# Substitutions in a nanobody designed against a bacterial plasmid stabilization system protein

The target is a bacterial plasmid stabilization system protein.

Target sequence: MNVEFLDIAERELDDAFKYYDGIYKGLGLRFIAELESSIERIKLHPAAWQKASSVTHKCLLNRFPYSIIYQIKGDLLLVVAIASSHQRPNYWTNRTSS

Starting nanobody, numbered sequentially rather than by an antibody scheme: EVQLLESGGGEVQPGGSLRLSCAASGFTYRNPLESWYRQAPGKQREWVSIIKLLIRDLYAESVKGRFTISRDNAKNTLYLQMSSLRAEDTAVYYCARFVRSDDGSDDEDGTVYWGQGTLVTVKP

All structures and binding outcomes described here are computational predictions, and none comes from an experiment.

## Ile55Val

Ile55, in CDR2 of the nanobody, rests against the target's Phe5 and Leu13. Shortening it to valine is predicted to stabilize the complex, and this mutant becomes the baseline, the design on which further substitutions are made. Val55 keeps Phe5 and exchanges Leu13 for Glu10, while the neighboring binder residue Arg56 gains a backbone hydrogen bond to Glu10. The smaller side chain may let the loop settle closer while preserving a nonpolar contact.

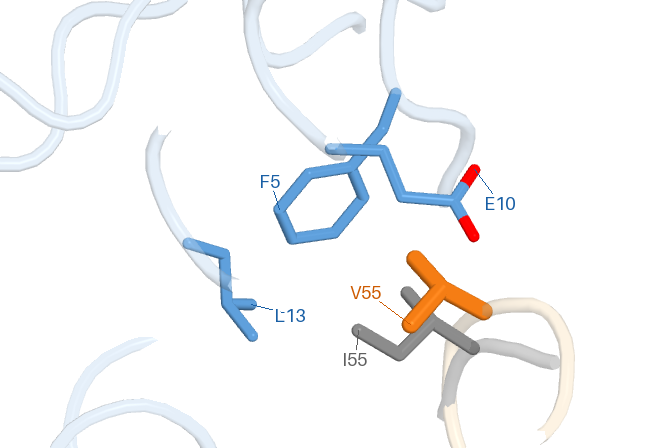
The Ile55Val site, with the old side chain in gray, the new one in orange, and target residues Phe5, Glu10 and Leu13 in blue. Each close-up shows one of several predicted models, with close polar atoms joined by dashes; the text follows the consensus of the predictions, so the two can differ.

## Asp109Met

In CDR3, Asp109 forms a salt bridge with target Arg63. Its replacement by methionine is computed to be about neutral, so the baseline stands. Met109 finds no lasting partner, and binder Leu53 loses its packing against target Glu36. The salt bridge appears to contribute little, as is common for ion pairs open to water.

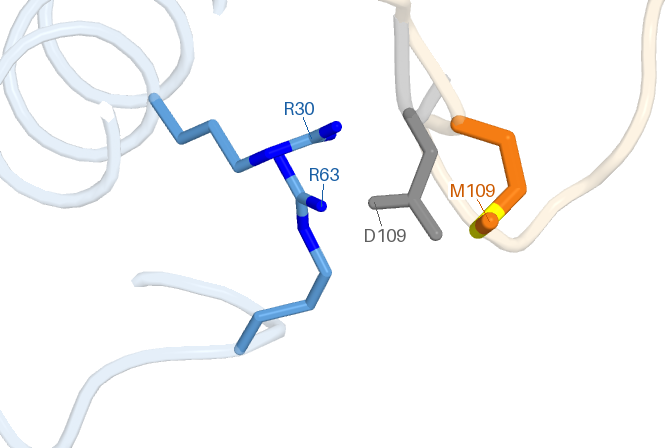
Asp109Met beside target residues Arg30 and Arg63.

## Arg100Tyr

Arg100 of CDR3 hydrogen-bonds to target Ser37 and to the backbone of target Ala33. A tyrosine here is expected neither to help nor to hurt, and is not adopted. Tyr100 keeps the backbone bond and lies against that alanine but gives up Ser37, so the added packing may simply offset the lost polar contact.

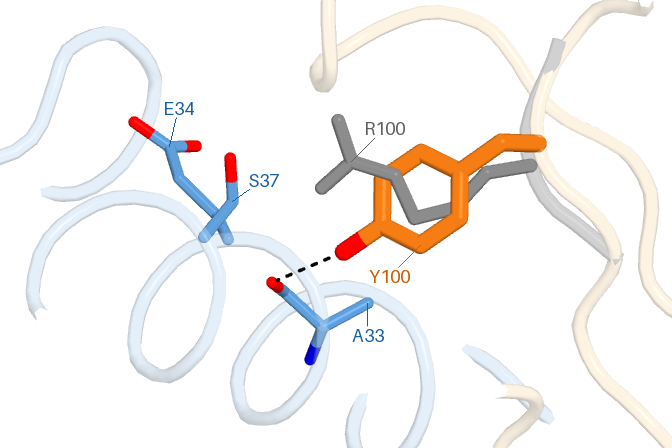
Arg100Tyr with Ala33, Glu34 and Ser37 of the target.

## Val55Asp

This substitution puts aspartate in place of CDR2's Val55, which touches target Phe5 and Glu10. The mutant is far inferior by the score, and valine stays. Asp55 holds no steady contact, and the loop loses its salt bridges from Lys52 to target Asp14 and from Arg56 to target Asp7, along with the backbone hydrogen bond from Leu53 to target Glu36. New nonpolar contacts by binder Leu53, Leu54 and Phe98 do not compensate. A carboxylate is probably a poor partner for the phenyl ring and is repelled by Glu10, unsettling the surrounding loop.

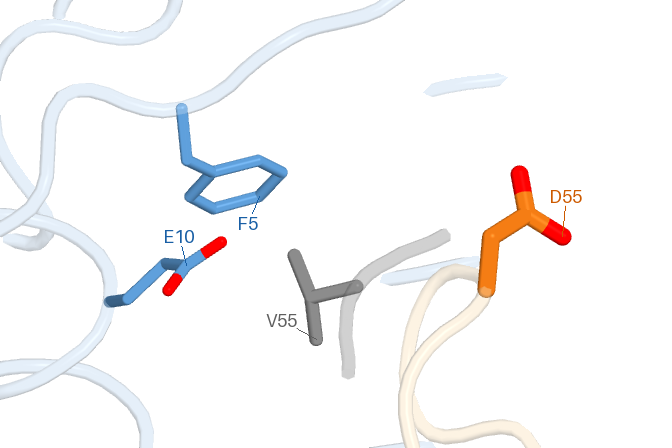
Val55Asp next to target Phe5 and Glu10.

## Arg56Gly

Arg56 in CDR2 forms salt bridges with target Asp7 and Glu10, as well as its backbone hydrogen bond to Glu10. Removing the side chain by substituting glycine leaves predicted stability about where it was, and the baseline keeps arginine. Gly56 retains only the backbone bond, which suggests that the charge pairs add little net benefit.

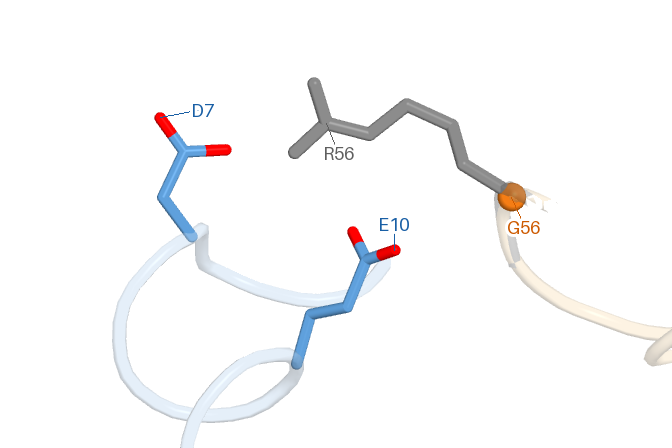
Arg56Gly with the target's Asp7 and Glu10.

## Val112Glu

Val112 of CDR3 sits against Gly26 in a target loop. Glutamate at this position is computed to be strongly unfavorable and is discarded. Glu112 still touches Gly26 and even adds a salt bridge to target Arg30, while binder Arg56 loses its backbone bond to target Glu10. These contacts do not readily explain so large a penalty. One possibility is that stripping water from the carboxylate costs more than the ion pair returns.

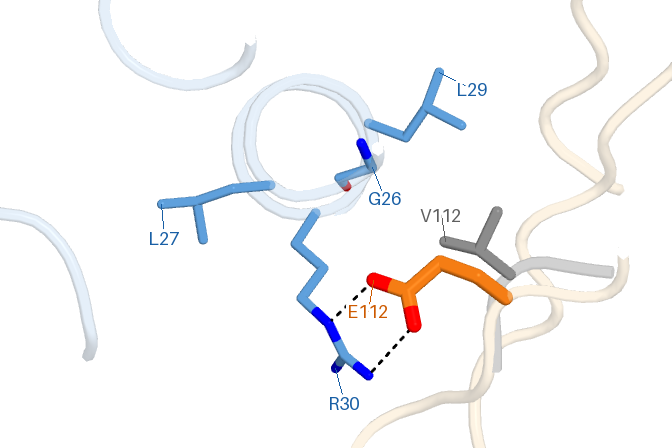
Val112Glu among target residues Gly26, Leu27, Leu29 and Arg30.

## Ser35Leu

The small CDR1 residue Ser35 only grazes target Leu29. Enlarging it to leucine is predicted to destabilize the complex severely, so serine remains. Leu35 reaches target Phe17 and Leu29, and binder Val112 also meets Leu29, but binder Ile50 loses its hold on that residue. The likely cause is crowding: even a chemically suitable side chain can disturb its neighbors where there is little room.

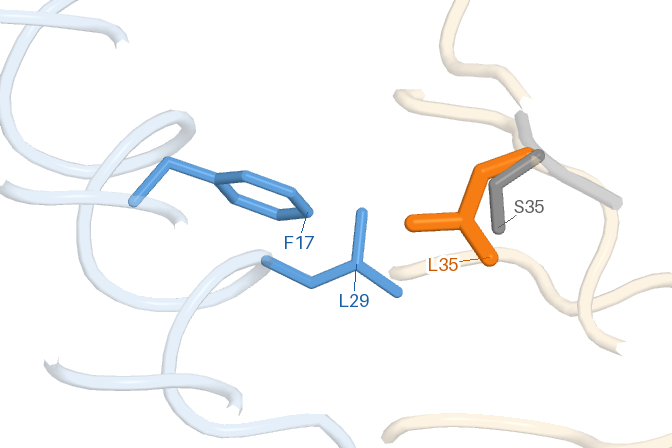
Ser35Leu with target Phe17 and Leu29.

## Phe98Tyr

Phe98 in CDR3 lies along target Arg30 and Ala33. The tyrosine mutant is roughly equivalent by the score and is not carried forward. Tyr98 has the same partners, so the ring presumably does the same work while its hydroxyl adds nothing of consequence.

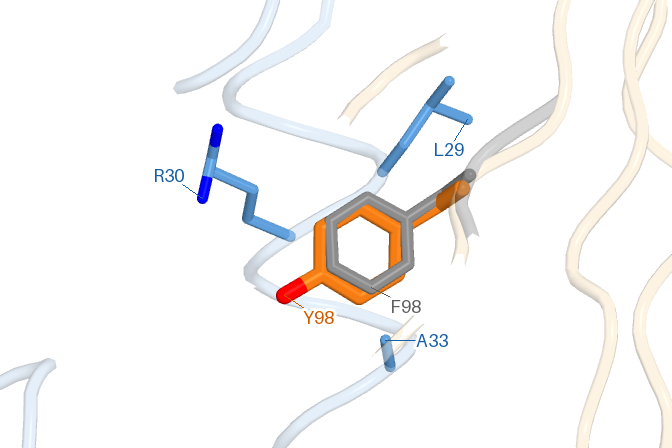
Phe98Tyr alongside target Leu29, Arg30 and Ala33.

## Leu33Met

Methionine replaces Leu33 of CDR1, which contacts Leu29 and Ile32 on a target helix. No appreciable change in stability is predicted, and leucine stays in the baseline. Met33 keeps Ile32 and trades Leu29 for the target's Ala33, apparently an even exchange between nonpolar side chains of similar size.

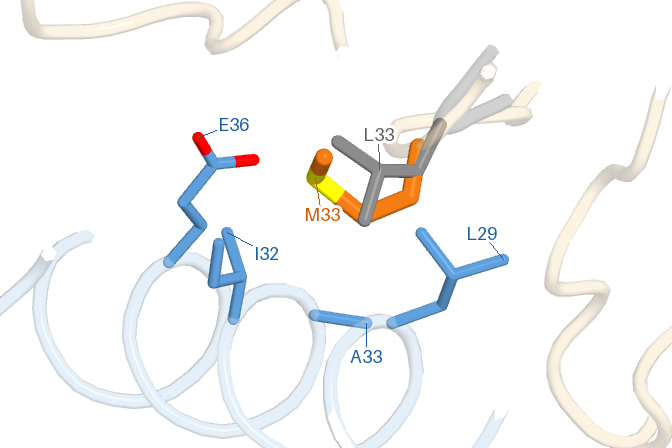
Leu33Met with Leu29, Ile32, Ala33 and Glu36 of the target.

## Val112Met

Binder Val112, against target Gly26, is now changed to methionine. The computed effect is negligible, and valine is retained. Met112 touches both Gly26 and target Leu29, and the framework residue Tyr37 also gains contact with Leu29. Since a long uncharged side chain is tolerated, the earlier penalty for glutamate more plausibly reflects charge than length.

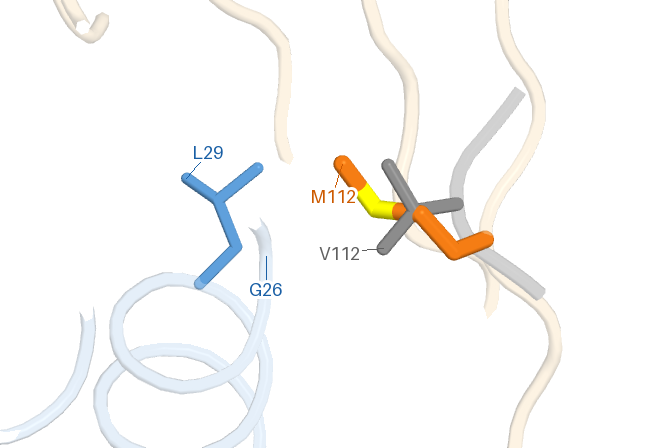
Val112Met near target Gly26 and Leu29.

## Leu54Phe

Leu54 of CDR2 leans on the target's helical residues Glu36 and Ile39. Substituting phenylalanine is expected to help, and it joins Val55 in a new baseline. Phe54 preserves those contacts and extends to target Glu40 and to the strand residues Val3 and Phe5. Elsewhere, binder Tyr37 gains contact with target Leu29, and binder Arg56 loses its salt bridge to target Asp7. The larger ring seems to span the nonpolar surface between helix and strand more fully than leucine can.

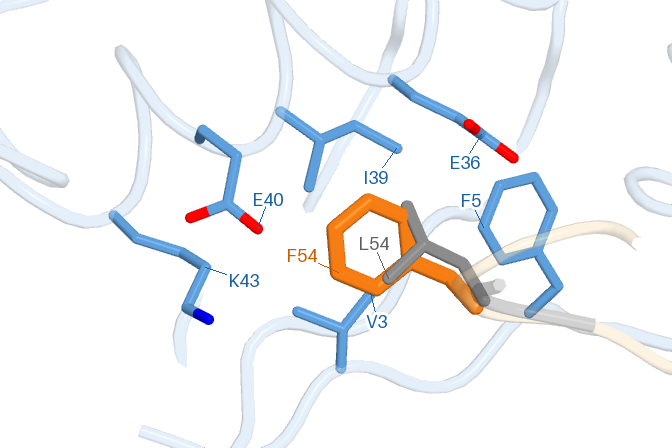
Leu54Phe among target residues Val3, Phe5, Glu36, Ile39, Glu40 and Lys43.

## Asp107His

Asp107 in CDR3 has no persistent target partner in this baseline. Histidine in its place is computed to be neither favorable nor unfavorable, and is not kept. His107 is likewise unengaged, which probably accounts for the indifference, although the salt bridge from binder Arg56 to target Asp7 reappears.

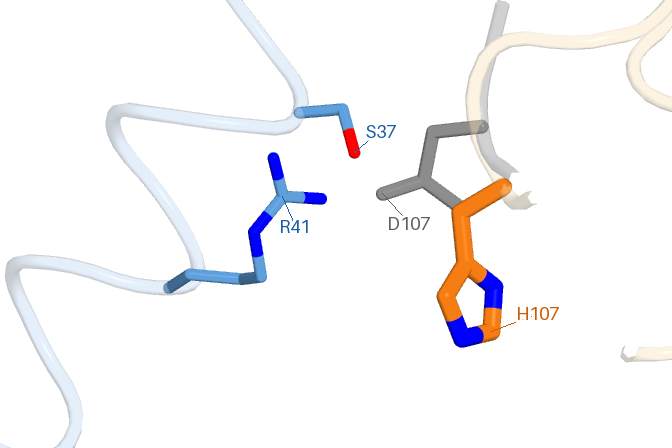
Asp107His with target Ser37 and Arg41.

## Phe98Val

Here valine replaces binder Phe98, removing the ring that covers target Arg30 and Ala33. By the score the mutant is about level with the baseline, which stays unchanged. Val98 touches target Leu29 and Ala33. Binder Leu33 picks up target Ala33 and binder Val112 picks up Arg30, while binder Glu108 loses target Glu34. Neighboring side chains may thus make up for the missing ring.

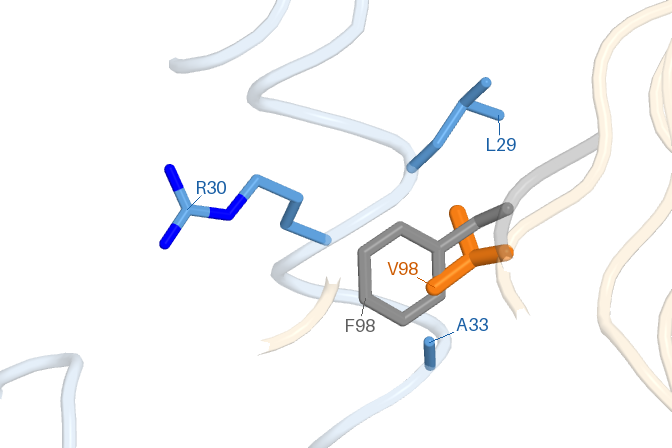
Phe98Val beside the target's Leu29, Arg30 and Ala33.

## Phe98Trp

The same Phe98, lying on target Arg30 and Ala33, is next enlarged to tryptophan. This is expected to make little difference, and phenylalanine remains. Trp98 keeps the same partners, and binder Val112 gains target Leu29. With valine, phenylalanine, tyrosine and tryptophan faring alike, the site appears open enough to accept hydrophobic side chains of very different sizes.

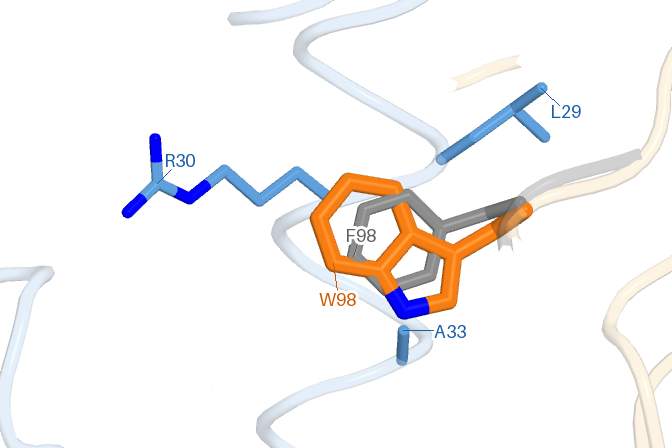
Phe98Trp with target residues Leu29, Arg30 and Ala33.

## Leu33Ala

Binder Leu33, in contact with target Leu29 and Ile32, is cut back to alanine. The mutant is superior by the score and becomes the baseline, retaining Phe54 and Val55. The new alanine touches Leu29 and the target's own Ala33. Around it, binder Ser35 and Phe98 now press against Leu29, and binder Ile50 reaches Ile32. Other contacts lapse: those of binder Tyr37, Trp47 and Leu58 with target Leu29, Lys18 and Phe17, respectively. Removing bulk may let the target helix seat more closely against the nanobody, which the similarly sized methionine would not have allowed.

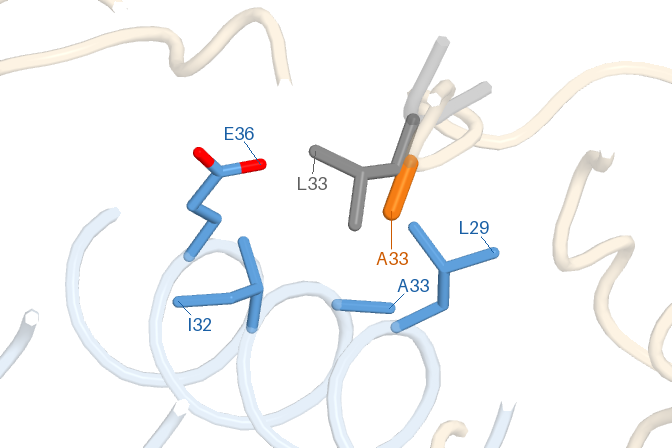
Leu33Ala alongside target Leu29, Ile32, Ala33 and Glu36.

## Glu108Asp

Glu108 of CDR3 makes a backbone hydrogen bond with target Arg30 and rests against target Arg63. Shortening it to aspartate has essentially no predicted effect on stability, so glutamate is kept. Asp108 stays against Arg63 and forms a salt bridge with it, but loses the Arg30 bond and comes close to the like charge of target Glu34. The gain and the losses plausibly cancel.

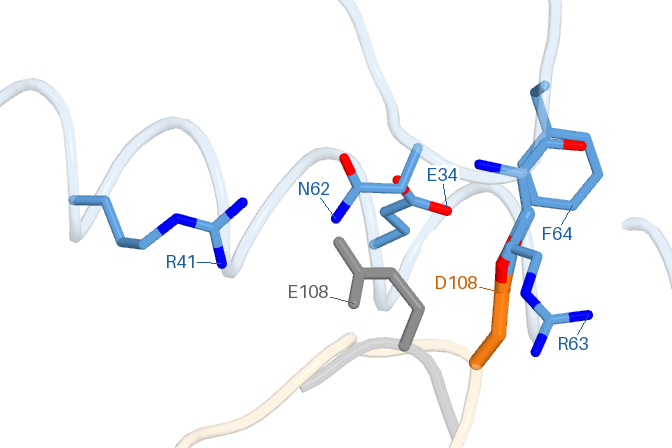
Glu108Asp with target Glu34, Arg41, Asn62, Arg63 and Phe64.

## Val55Glu

Glutamate replaces binder Val55, which still contacts target Phe5 and Glu10. The substitution is expected to hurt greatly and is rejected. Glu55 has no stable partner. The binder's Ala33 also parts from the target's Ala33, and binder Ile50 from target Ile32, although binder Trp47 regains target Lys18. The longer acid fails as aspartate did, pointing to negative charge beside Phe5 and Glu10 as the likely problem.

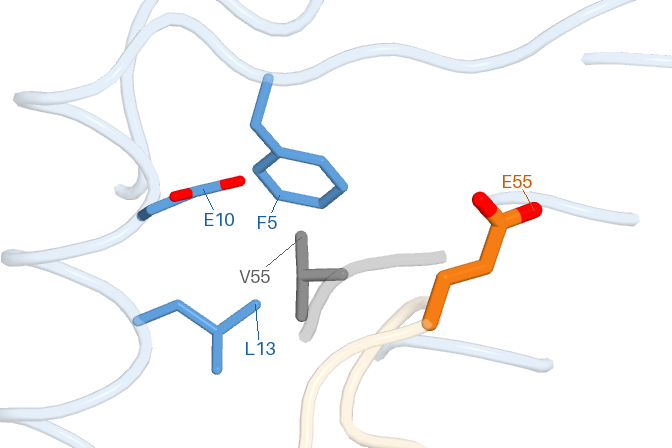
Val55Glu next to target Phe5, Glu10 and Leu13.

## Ser105Asp

Ser105 in CDR3 makes no sustained contact with the target. Changing it to aspartate is computed to be about neutral, and the baseline is unchanged. Asp105 also stays free, and binder Glu108 loses its contact with target Arg63. The position is probably too far from the target for the added charge to matter.

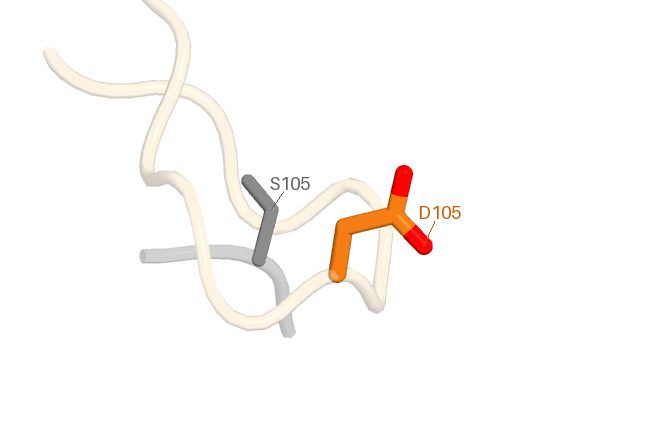
Ser105Asp, with no target residue near enough to be drawn.

## The design combining Leu33Ala, Leu54Phe and Ile55Val

The best design overall carries Leu33Ala, Leu54Phe and Ile55Val. It is far superior to the starting nanobody by the score, and its interface is predicted with confidence.

Final sequence: EVQLLESGGGEVQPGGSLRLSCAASGFTYRNPAESWYRQAPGKQREWVSIIKLFVRDLYAESVKGRFTISRDNAKNTLYLQMSSLRAEDTAVYYCARFVRSDDGSDDEDGTVYWGQGTLVTVKP

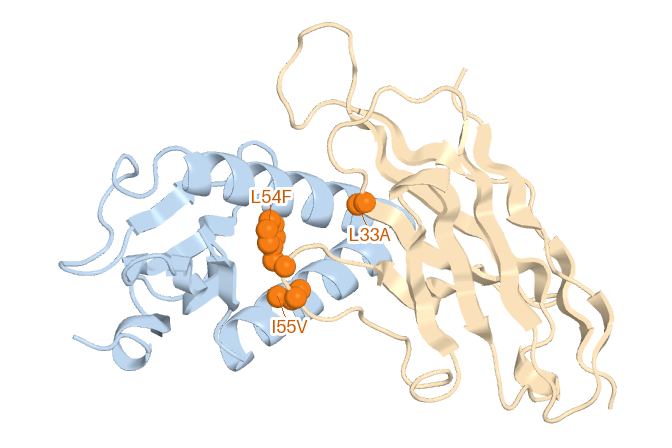
The whole final complex, with the target in pale blue, the binder in pale orange, and the side chains that differ from the start as orange spheres.

## What the target asks of a binder

The predictions favor a binder that matches side-chain size to the target's nonpolar surfaces. In CDR2, they favor an aromatic ring at position 54, reaching target Val3, Phe5 and Ile39, and a compact hydrophobic residue such as valine at 55, against Phe5. Facing target Leu29, they favor small residues: alanine over leucine or methionine at 33, and serine over leucine at 35.

Other binder residues support the modelled interface but were not varied, so their preferences are untested. Trp47 and Ile50 cover target Phe17, Tyr37 hydrogen-bonds to target Asp21, Lys52 pairs with target Asp14, and Leu53 and Gly110 make backbone hydrogen bonds with target Glu36 and Arg30, respectively.

Binder position 98 accepts a range of hydrophobic side chains, and 112 accepts valine or methionine. The substitutions tried at 56, 100, 105, 107, 108 and 109 change little, even when they make or break salt bridges. What the predictions advise against is an acidic residue at 55 or 112 and leucine-like bulk at 35, even where such a substitution brings a new contact.